# Nanobody design against Eubacterium glutaredoxin 3

The target is glutaredoxin 3 from Eubacterium, possibly a single domain of the protein.

Target sequence: MQNRKITLYTWPHCPFCISAKRLLKARGLQYEDYNILGKSAEKEDLIAKTGQTTVPYIFFDDELIGGYSELAALDDSGKLAEIFGK

Starting nanobody, numbered sequentially along the chain: QVQLQESGGGLVQAGGSLRLSCAASGHTSSTKAVGWFRQAPGKEREFVGAIRMLTGVTSYADSVKDRFTISRDNAKNTVYLEMNNLKPEDTAVYYCAAREGSQRDLRGPEYYSYWGQGTQVTVSS

This is the structural model for those sequences.
Amino acid sequence: MQNRKITLYTWPHCPFCISAKRLLKARGLQYEDYNILGKSAEKEDLIAKTGQTTVPYIFFDDELIGGYSELAALDDSGKLAEIFGK
Amino acid sequence: QVQLQESGGGLVQAGGSLRLSCAASGHTSSTKAVGWFRQAPGKEREFVGAIRMLTGVTSYADSVKDRFTISRDNAKNTVYLEMNNLKPEDTAVYYCAAREGSQRDLRGPEYYSYWGQGTQVTVSS
């Protein structure tokens, strides 16, 4: 069973957001997806808390992983499977 | 409430190697990253490198890249800084620090809530 919560803050048509969701689904990982398109207050809060200015924002529990590139790197190295016990 | 203790500092000749340890106790499960900082006489405290505890991803200052390596031993709640090919410019008090926040940038000392007391590293020519 999934031992950590995955949360995404995304724009629906962002290619990297789509890629991140596709990757997680391909690995059988459950996630919550929050659409923040047009929600500038939410985006500004994320920037202030994380220092990241681009979507997607990907969190494992309360820890920012980053965007798609960072998620993909964890997957490519086998660390994503290790973190989630797959 | 994490307590950090550095060890392994000392005097070493240029070109030599030294390994520092940062032992953590208390609420260590909440620590997201451990960073190493240093402060030389007459200089501001500067970032040396850091490791993310969940992923093992490391980041280093350009000045120490390829010479210093950060690793961890989760069973001992200890992070190491292995310093090779040491130069007189590396002479400083070295601090380890722990953070709980979600900031992407690992370099800012303001993101670290817990600090060790520091250990002196002196590199003689």

All structures and outcomes here are computed predictions, and none is a laboratory measurement.

1. If the binder takes on Q103R/P109L, its engagement with the target will likely be enhanced. Both positions lie in CDR3. Binder Q103 rests against target T50 and hydrogen bonds to the backbone of target A48 and K49, at the end of a helix. R103 keeps the T50 contact and the bond to A48. Arginine may suit the free carbonyls of a helix end, but it adds no contact, and binder position 109 stays clear of the target, so the contacts do not explain the gain. This candidate becomes the parent, the design on which later candidates are built and against which they are compared.

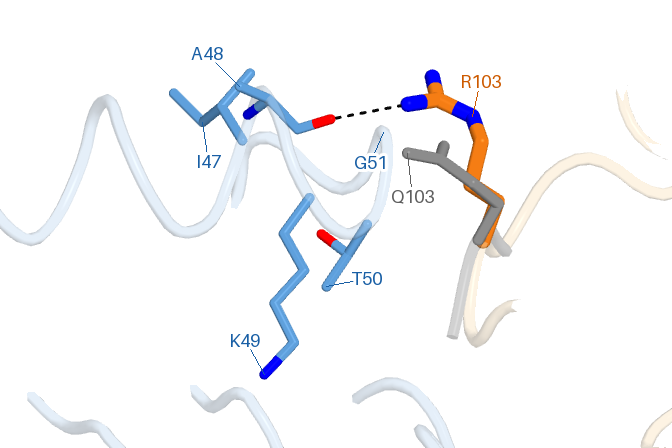
Q103R beside target A48, K49 and T50, with the old side chain in gray, the new one in orange and target residues in blue. Throughout, dashed lines are the polar contacts of just the one model drawn; the discussion ignores those that don't recur across predictions.

2. R103W/R104Y is predicted to weaken binding greatly. In the parent, binder R104 pairs backbone to backbone with target T50, lies against and hydrogen bonds to target Q52, and forms a salt bridge with target E70. Tyrosine cannot form that salt bridge, and tryptophan is a bulky replacement for R103 at the helix end. The candidate has no reliable pose, so the harm cannot be assigned to either substitution. The parent is kept.

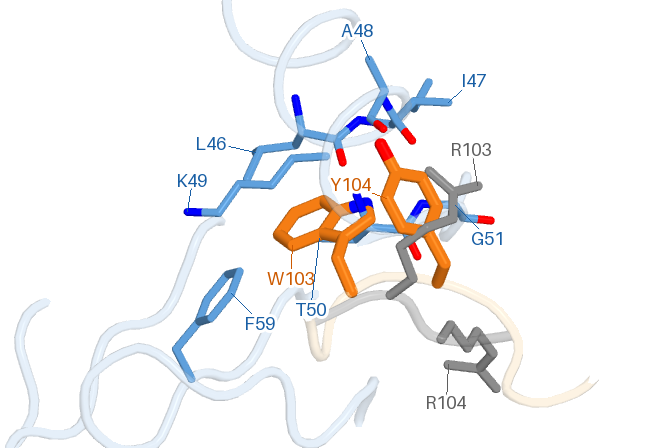
R103W/R104Y laid onto the parent's pose, near target A48, K49, T50 and F59.

3. Variant S102G/R104D has far lower predicted affinity than the parent. Binder S102, in CDR3, hydrogen bonds to the backbone of target D62 and touches target E63. Glycine removes that side chain and may loosen the loop. Aspartate at binder position 104 replaces the partner of target E70 with a like charge, a plausible source of repulsion. No dependable pose emerges, and both substitutions are dropped.

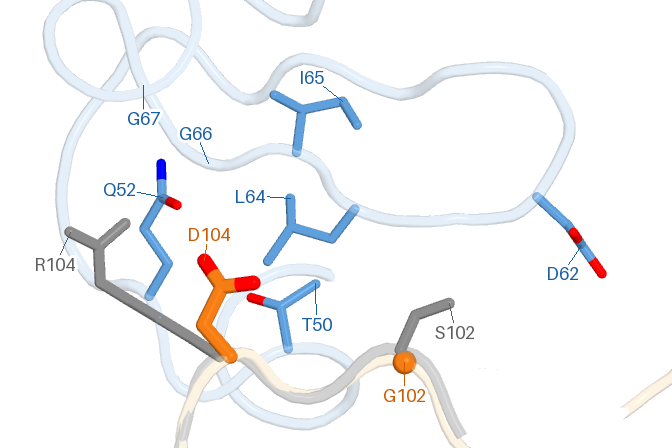
S102G/R104D laid onto the parent's pose, with target T50, Q52, D62 and L64.

4. With R52E/L54K/S102D, engagement will likely be severely impaired. In CDR2, binder R52 only grazes target E63 and L64, while binder L54 sits against target R4, F60, E63 and I83. Lysine brings a charge to this partly hydrophobic patch, close to target R4. The new acids at binder positions 52 and 102 would lie near the already acidic target pair D62 and E63. Any of these could be costly, but the candidate cannot be placed with confidence, and the parent stands.

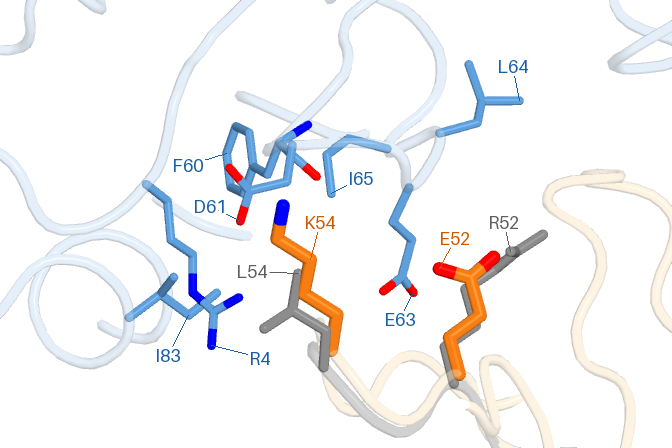
R52E and L54K laid onto the parent's pose, among target R4, F60, E63, L64 and I83.

5. K32R/S102V weakens predicted binding. Binder K32, in CDR1, forms a salt bridge with target D62 and leans on target E63. Arginine keeps the charge but has a broader tip. Valine loses the hydrogen bond from binder S102 to the target D62 backbone and adds a branched side chain where space may be limited. The pose is uncertain, so the cause stays open, and neither substitution is kept.

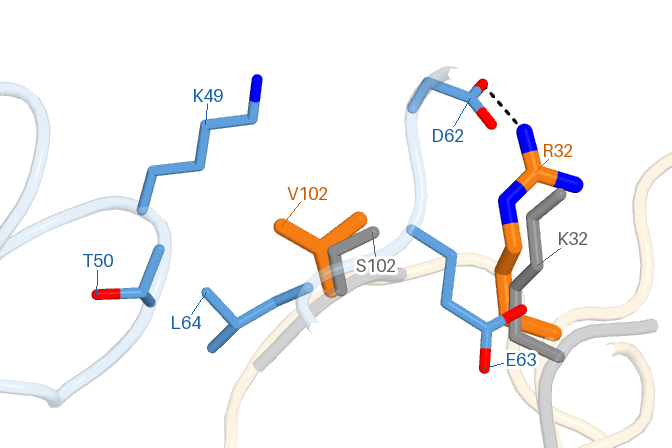
K32R/S102V near target K49, T50, D62, E63 and L64.

6. For variant L54A/R104W, predicted affinity is far below the parent's. Alanine is probably too short to cover the target patch around F60 and I83 that binder L54 occupies. Tryptophan gives up the salt bridge between binder R104 and target E70. Well-connected residues in CDR2 and CDR3 change together, and no convincing pose remains to show which matters more. The parent is unchanged.

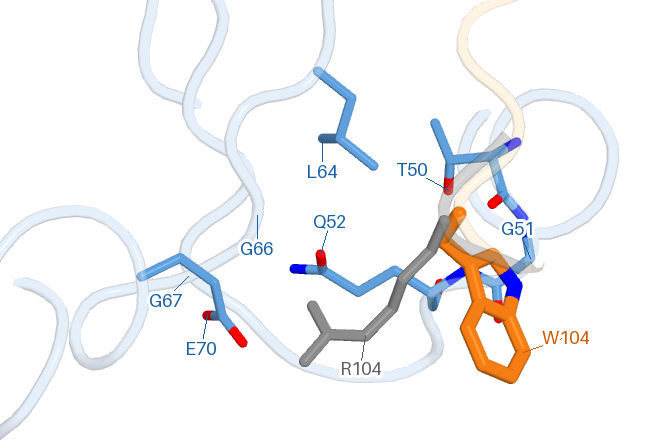
R104W laid onto the parent's pose, with target T50, Q52 and E70.

7. If the binder takes on V57I/R103D, its engagement will likely be strongly impaired. Binder V57, in CDR2, just brushes target L74, and isoleucine is a modest enlargement. R103D is the more drastic change: aspartate is short and normally cannot donate a hydrogen bond to the target A48 carbonyl as arginine does. That makes it the likelier cause, though the substitutions are not separated and the pose is unreliable. Both are discarded.

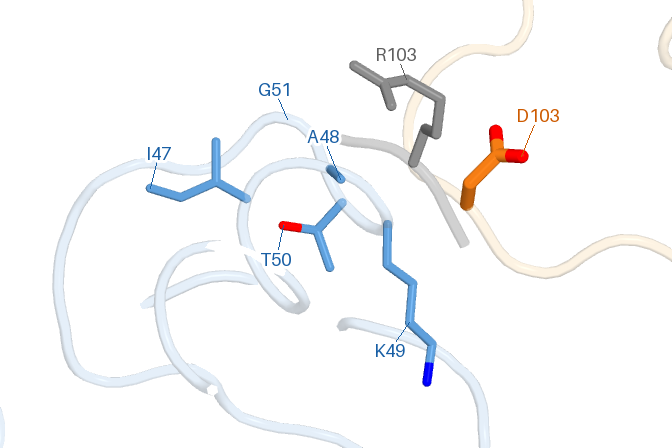
R103D beside target A48, K49, T50 and G51.

8. A33V/R103F is predicted to weaken binding sharply. Binder A33, in CDR1, has no lasting contact with the target, so any effect of valine would probably act through the nanobody's own packing. Phenylalanine at binder position 103 has no side-chain donor for the target A48 backbone. The model finds no trustworthy pose, as with the earlier aromatic residue at this position, and the parent is retained.

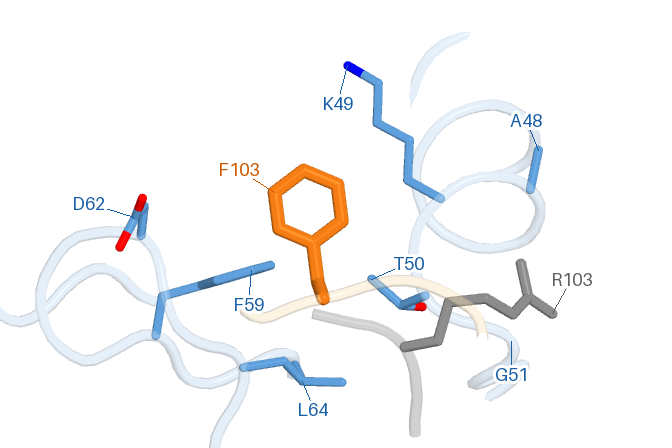
R103F near target A48, K49, T50 and F59.

9. Variant M53L/R99L has higher predicted affinity than the parent. Neither binder position 53, in CDR2, nor 99, in CDR3, touches the target consistently before or after the change, so the contacts offer no explanation. The leucines may help the loops settle into a suitable shape, but that is conjecture. This candidate becomes the parent.

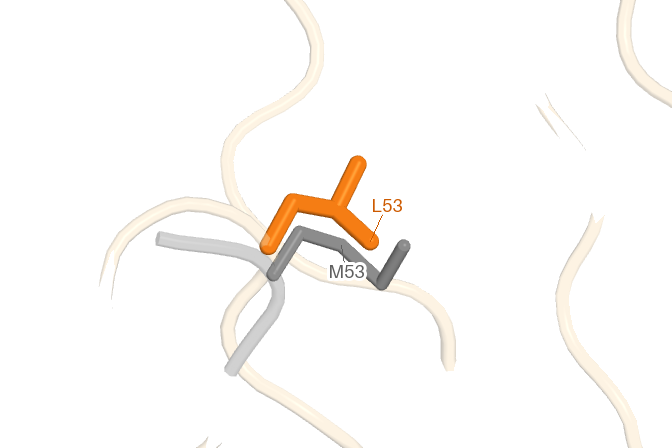
M53L, with no target residue close enough to be drawn.

10. With R52K/S102A, engagement will likely be preserved. Binder R52 only skims target E63 and L64, whereas K52 hydrogen bonds to the backbone of target L64, in a strand. Binder A102 loses the serine's bond to the target D62 backbone and makes only faint contact with target K49, T50, F59, D62 and L64. The gain and loss may cancel, or both may be minor. Either way, the serine hydroxyl appears dispensable. The parent stays.

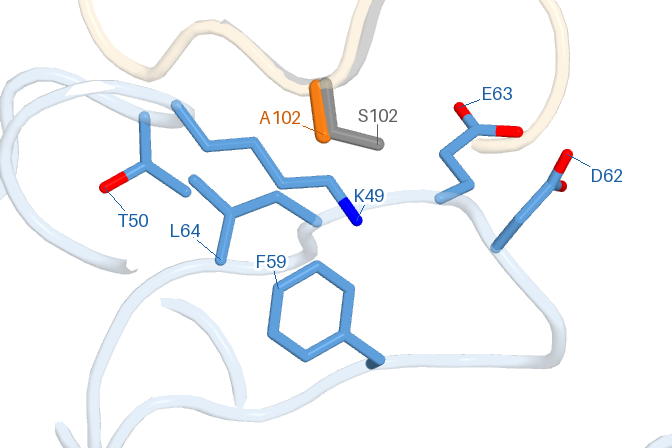
S102A among target K49, T50, F59, D62 and L64.

11. L99Q/G101S has no appreciable effect on predicted binding. Both CDR3 positions remain without a stable target contact. Nearby binder S102 does shift, trading its hydrogen bond to the target D62 backbone for one to the target L64 backbone and settling against target E63 and L64. This stretch of the loop seems to allow comparable arrangements. The substitutions are not carried forward.

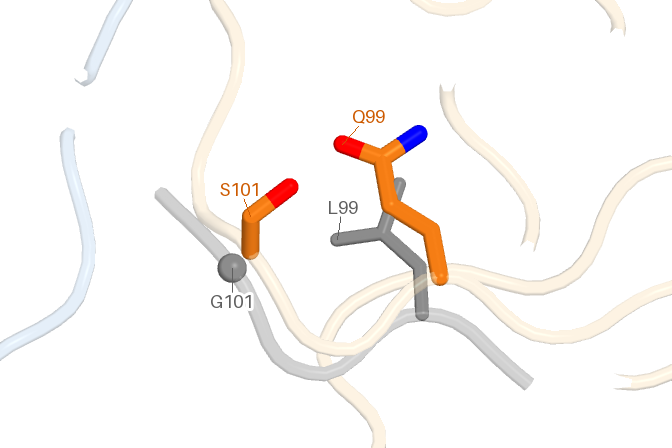
L99Q/G101S, with no target residue near enough to appear.

12. Variant L54I/T55A/S102A exceeds the parent in predicted affinity. Binder I54 keeps the leucine's contacts with target R4, F60 and E63 and also reaches target D61. Binder A55 holds on to target L74 but loses the threonine's contact with target I83, and binder A102 gives up the bond to target D62 and rests on target K49. The main chain of binder L53, I54 and A55 now hydrogen bonds to target E63. Binder R52 also gains a bond to the target L64 backbone, and binder K32 packs against target D62. A reasonable inference is that the reshaped CDR2 sits closer and cups the glutamate with its backbone NH groups, though no single substitution can take the credit. All three pass into the new parent.

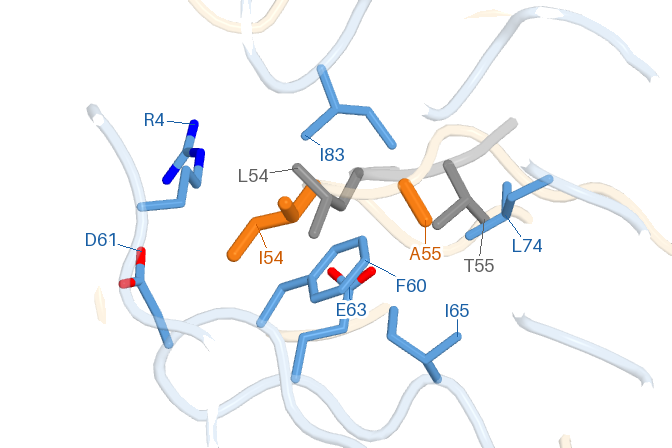
L54I and T55A against target R4, F60, D61, E63, L74 and I83.

13. If the binder takes on I54Y/V57T, its engagement will likely be heavily impaired. Tyrosine may be too large for the space binder I54 fills between target R4, F60, D61 and E63. Threonine has roughly the shape of binder V57 but presents a hydroxyl where valine now packs against hydrophobic target L74. No pose is predicted with confidence, and the parent is kept.

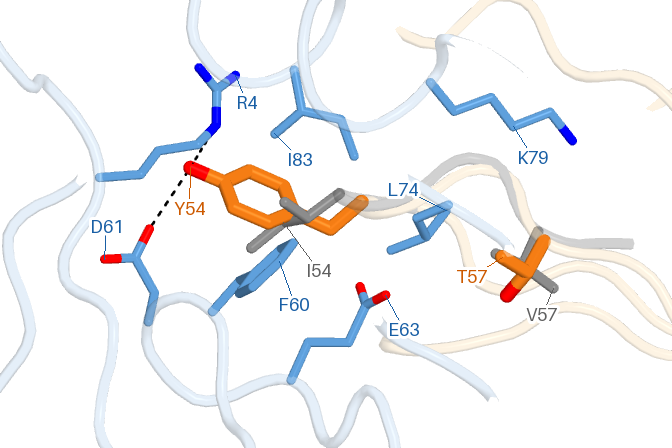
I54Y/V57T near target R4, F60, D61, E63 and L74.

14. K32L/R52K improves predicted binding. By this stage binder K32 lies against target D62 and E63 without its earlier salt bridge, and leucine keeps those contacts with no charge to shield from water. Binder K52 retains the arginine's hydrogen bond to the target L64 backbone and adds packing against target E63. The pair may therefore fit more snugly around the glutamate. R52K also appears in the neutral candidate 10, but in a different setting, so the shares of the gain are unknown. This candidate becomes the parent.

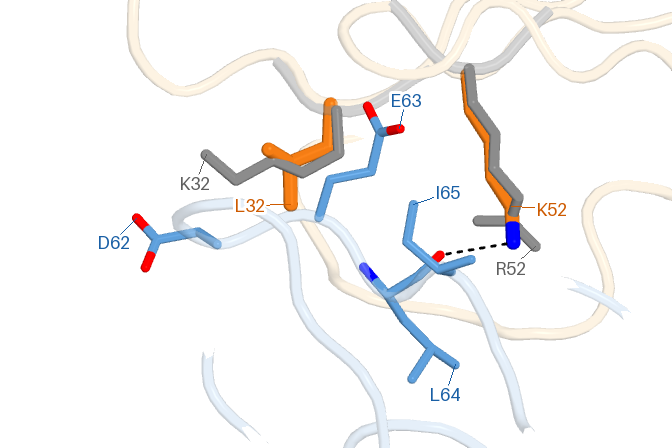
K32L/R52K next to target D62, E63 and L64.

15. For variant I54Y/A55S, predicted affinity is much lower than the parent's. Here a pose is available to inspect. Binder Y54 still touches target R4 and E63 but loses the isoleucine's contacts with target F60 and D61. Binder S55 adds a side-chain hydrogen bond to target E63 and no longer packs on target L74, while binder L32 loses touch with target E63. The backbone bonds from binder positions 54 and 55 survive, which suggests that polar bonds alone do not make up for lost packing. Neither substitution is kept.

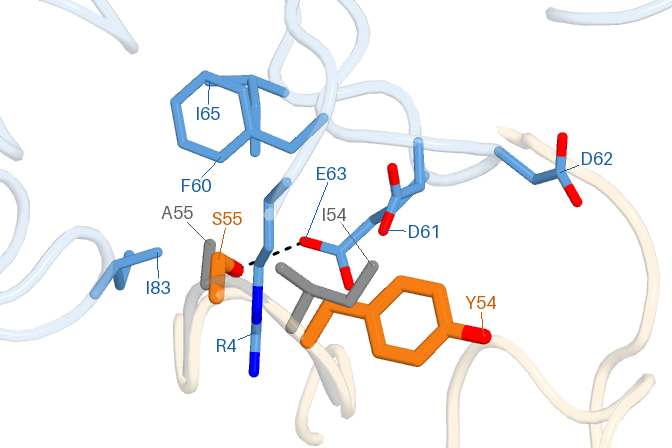
I54Y/A55S with target R4, F60, D61 and E63.

16. With I54Y/R103E, engagement will likely be greatly impaired. Binder R103 now makes only glancing contact with target A48 through G51 and L64, so glutamate removes little direct contact, although it reverses the charge near the helix end. Tyrosine again displaces the well-fitted binder I54, and no reliable pose results. Every candidate carrying I54Y fares far worse, which casts suspicion on it, but it is never tested alone. The parent stands.

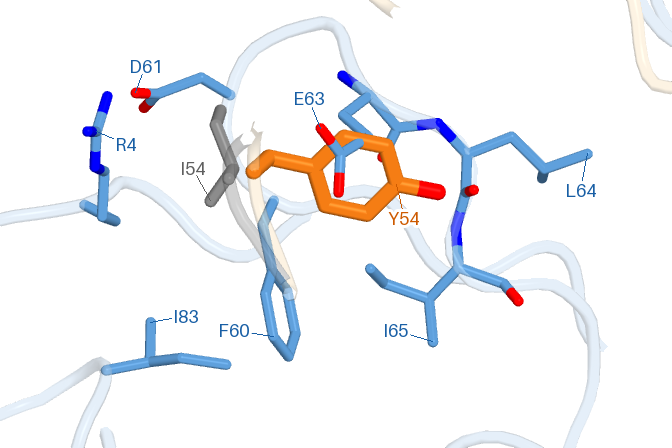
I54Y laid onto the parent's pose, among target R4, F60, D61 and E63.

17. L32K/K52N is predicted to weaken binding substantially. L32K restores a lysine that earlier parents accommodate beside target D62 and E63, so asparagine is the stronger suspect. It is uncharged and shorter than binder K52, and may be unable to lie along target E63 and reach the target L64 backbone. With no dependable pose, this remains an inference. The parent is retained.

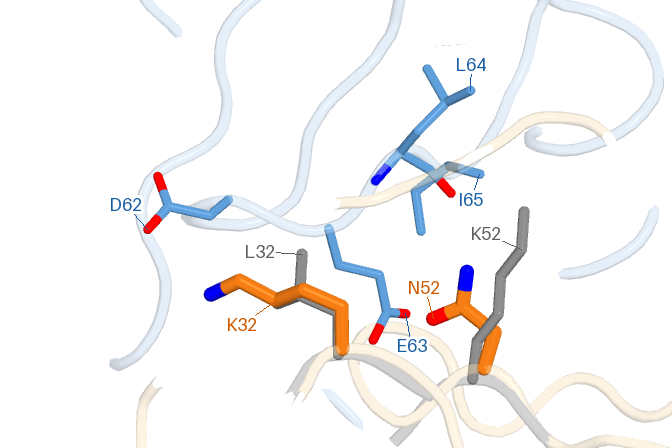
L32K/K52N laid onto the parent's pose, near target D62, E63 and L64.

The best design overall is candidate 14, which carries K32L/R52K/M53L/L54I/T55A/R99L/S102A/Q103R/P109L. Its interface is modelled with confidence, and it is predicted to bind far better than the starting nanobody.

Final sequence: QVQLQESGGGLVQAGGSLRLSCAASGHTSSTLAVGWFRQAPGKEREFVGAIKLIAGVTSYADSVKDRFTISRDNAKNTVYLEMNNLKPEDTAVYYCAALEGARRDLRGLEYYSYWGQGTQVTVSS

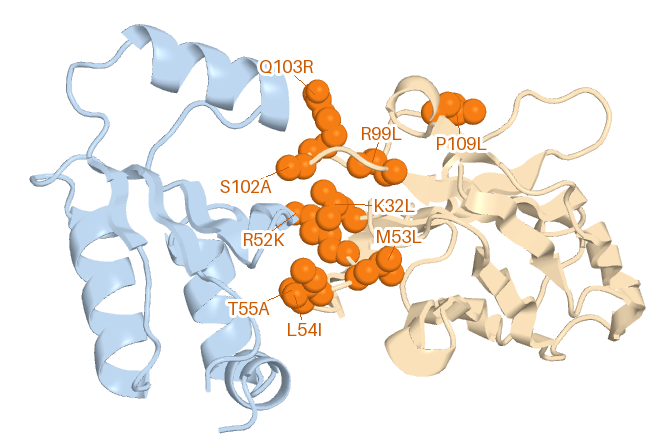
The final complex, with the target in pale blue, the binder in pale orange and side chains that differ from the start as orange spheres.

Against this target, the predictions favor a CDR2 that closes around target E63. The backbone of binder L53, I54 and A55 hydrogen bonds to that glutamate, and binder G56 makes a backbone bond to target K79. Position 54 suits a medium aliphatic side chain, such as isoleucine, against target F60 and its neighbors. Small nonpolar residues at binder positions 55 and 57 cover target L74. Position 52 suits a long basic residue that reaches the target L64 backbone, and leucine at position 32 packs on target D62 and E63 without needing a salt bridge.

In CDR3, the predictions favor arginine at 104, which ties the binder to target T50, Q52 and E70. Position 102 works with alanine or serine, and 103 with arginine or glutamine, although these contacts are less firm in the final model. The predictions disfavor acidic residues at binder positions 52 and 102 through 104, aromatic residues at 54, 103 and 104, lysine or alanine at 54, asparagine at 52, and polar replacements that face target L74. Each of these appears only alongside other substitutions, so they are patterns to be wary of rather than isolated effects.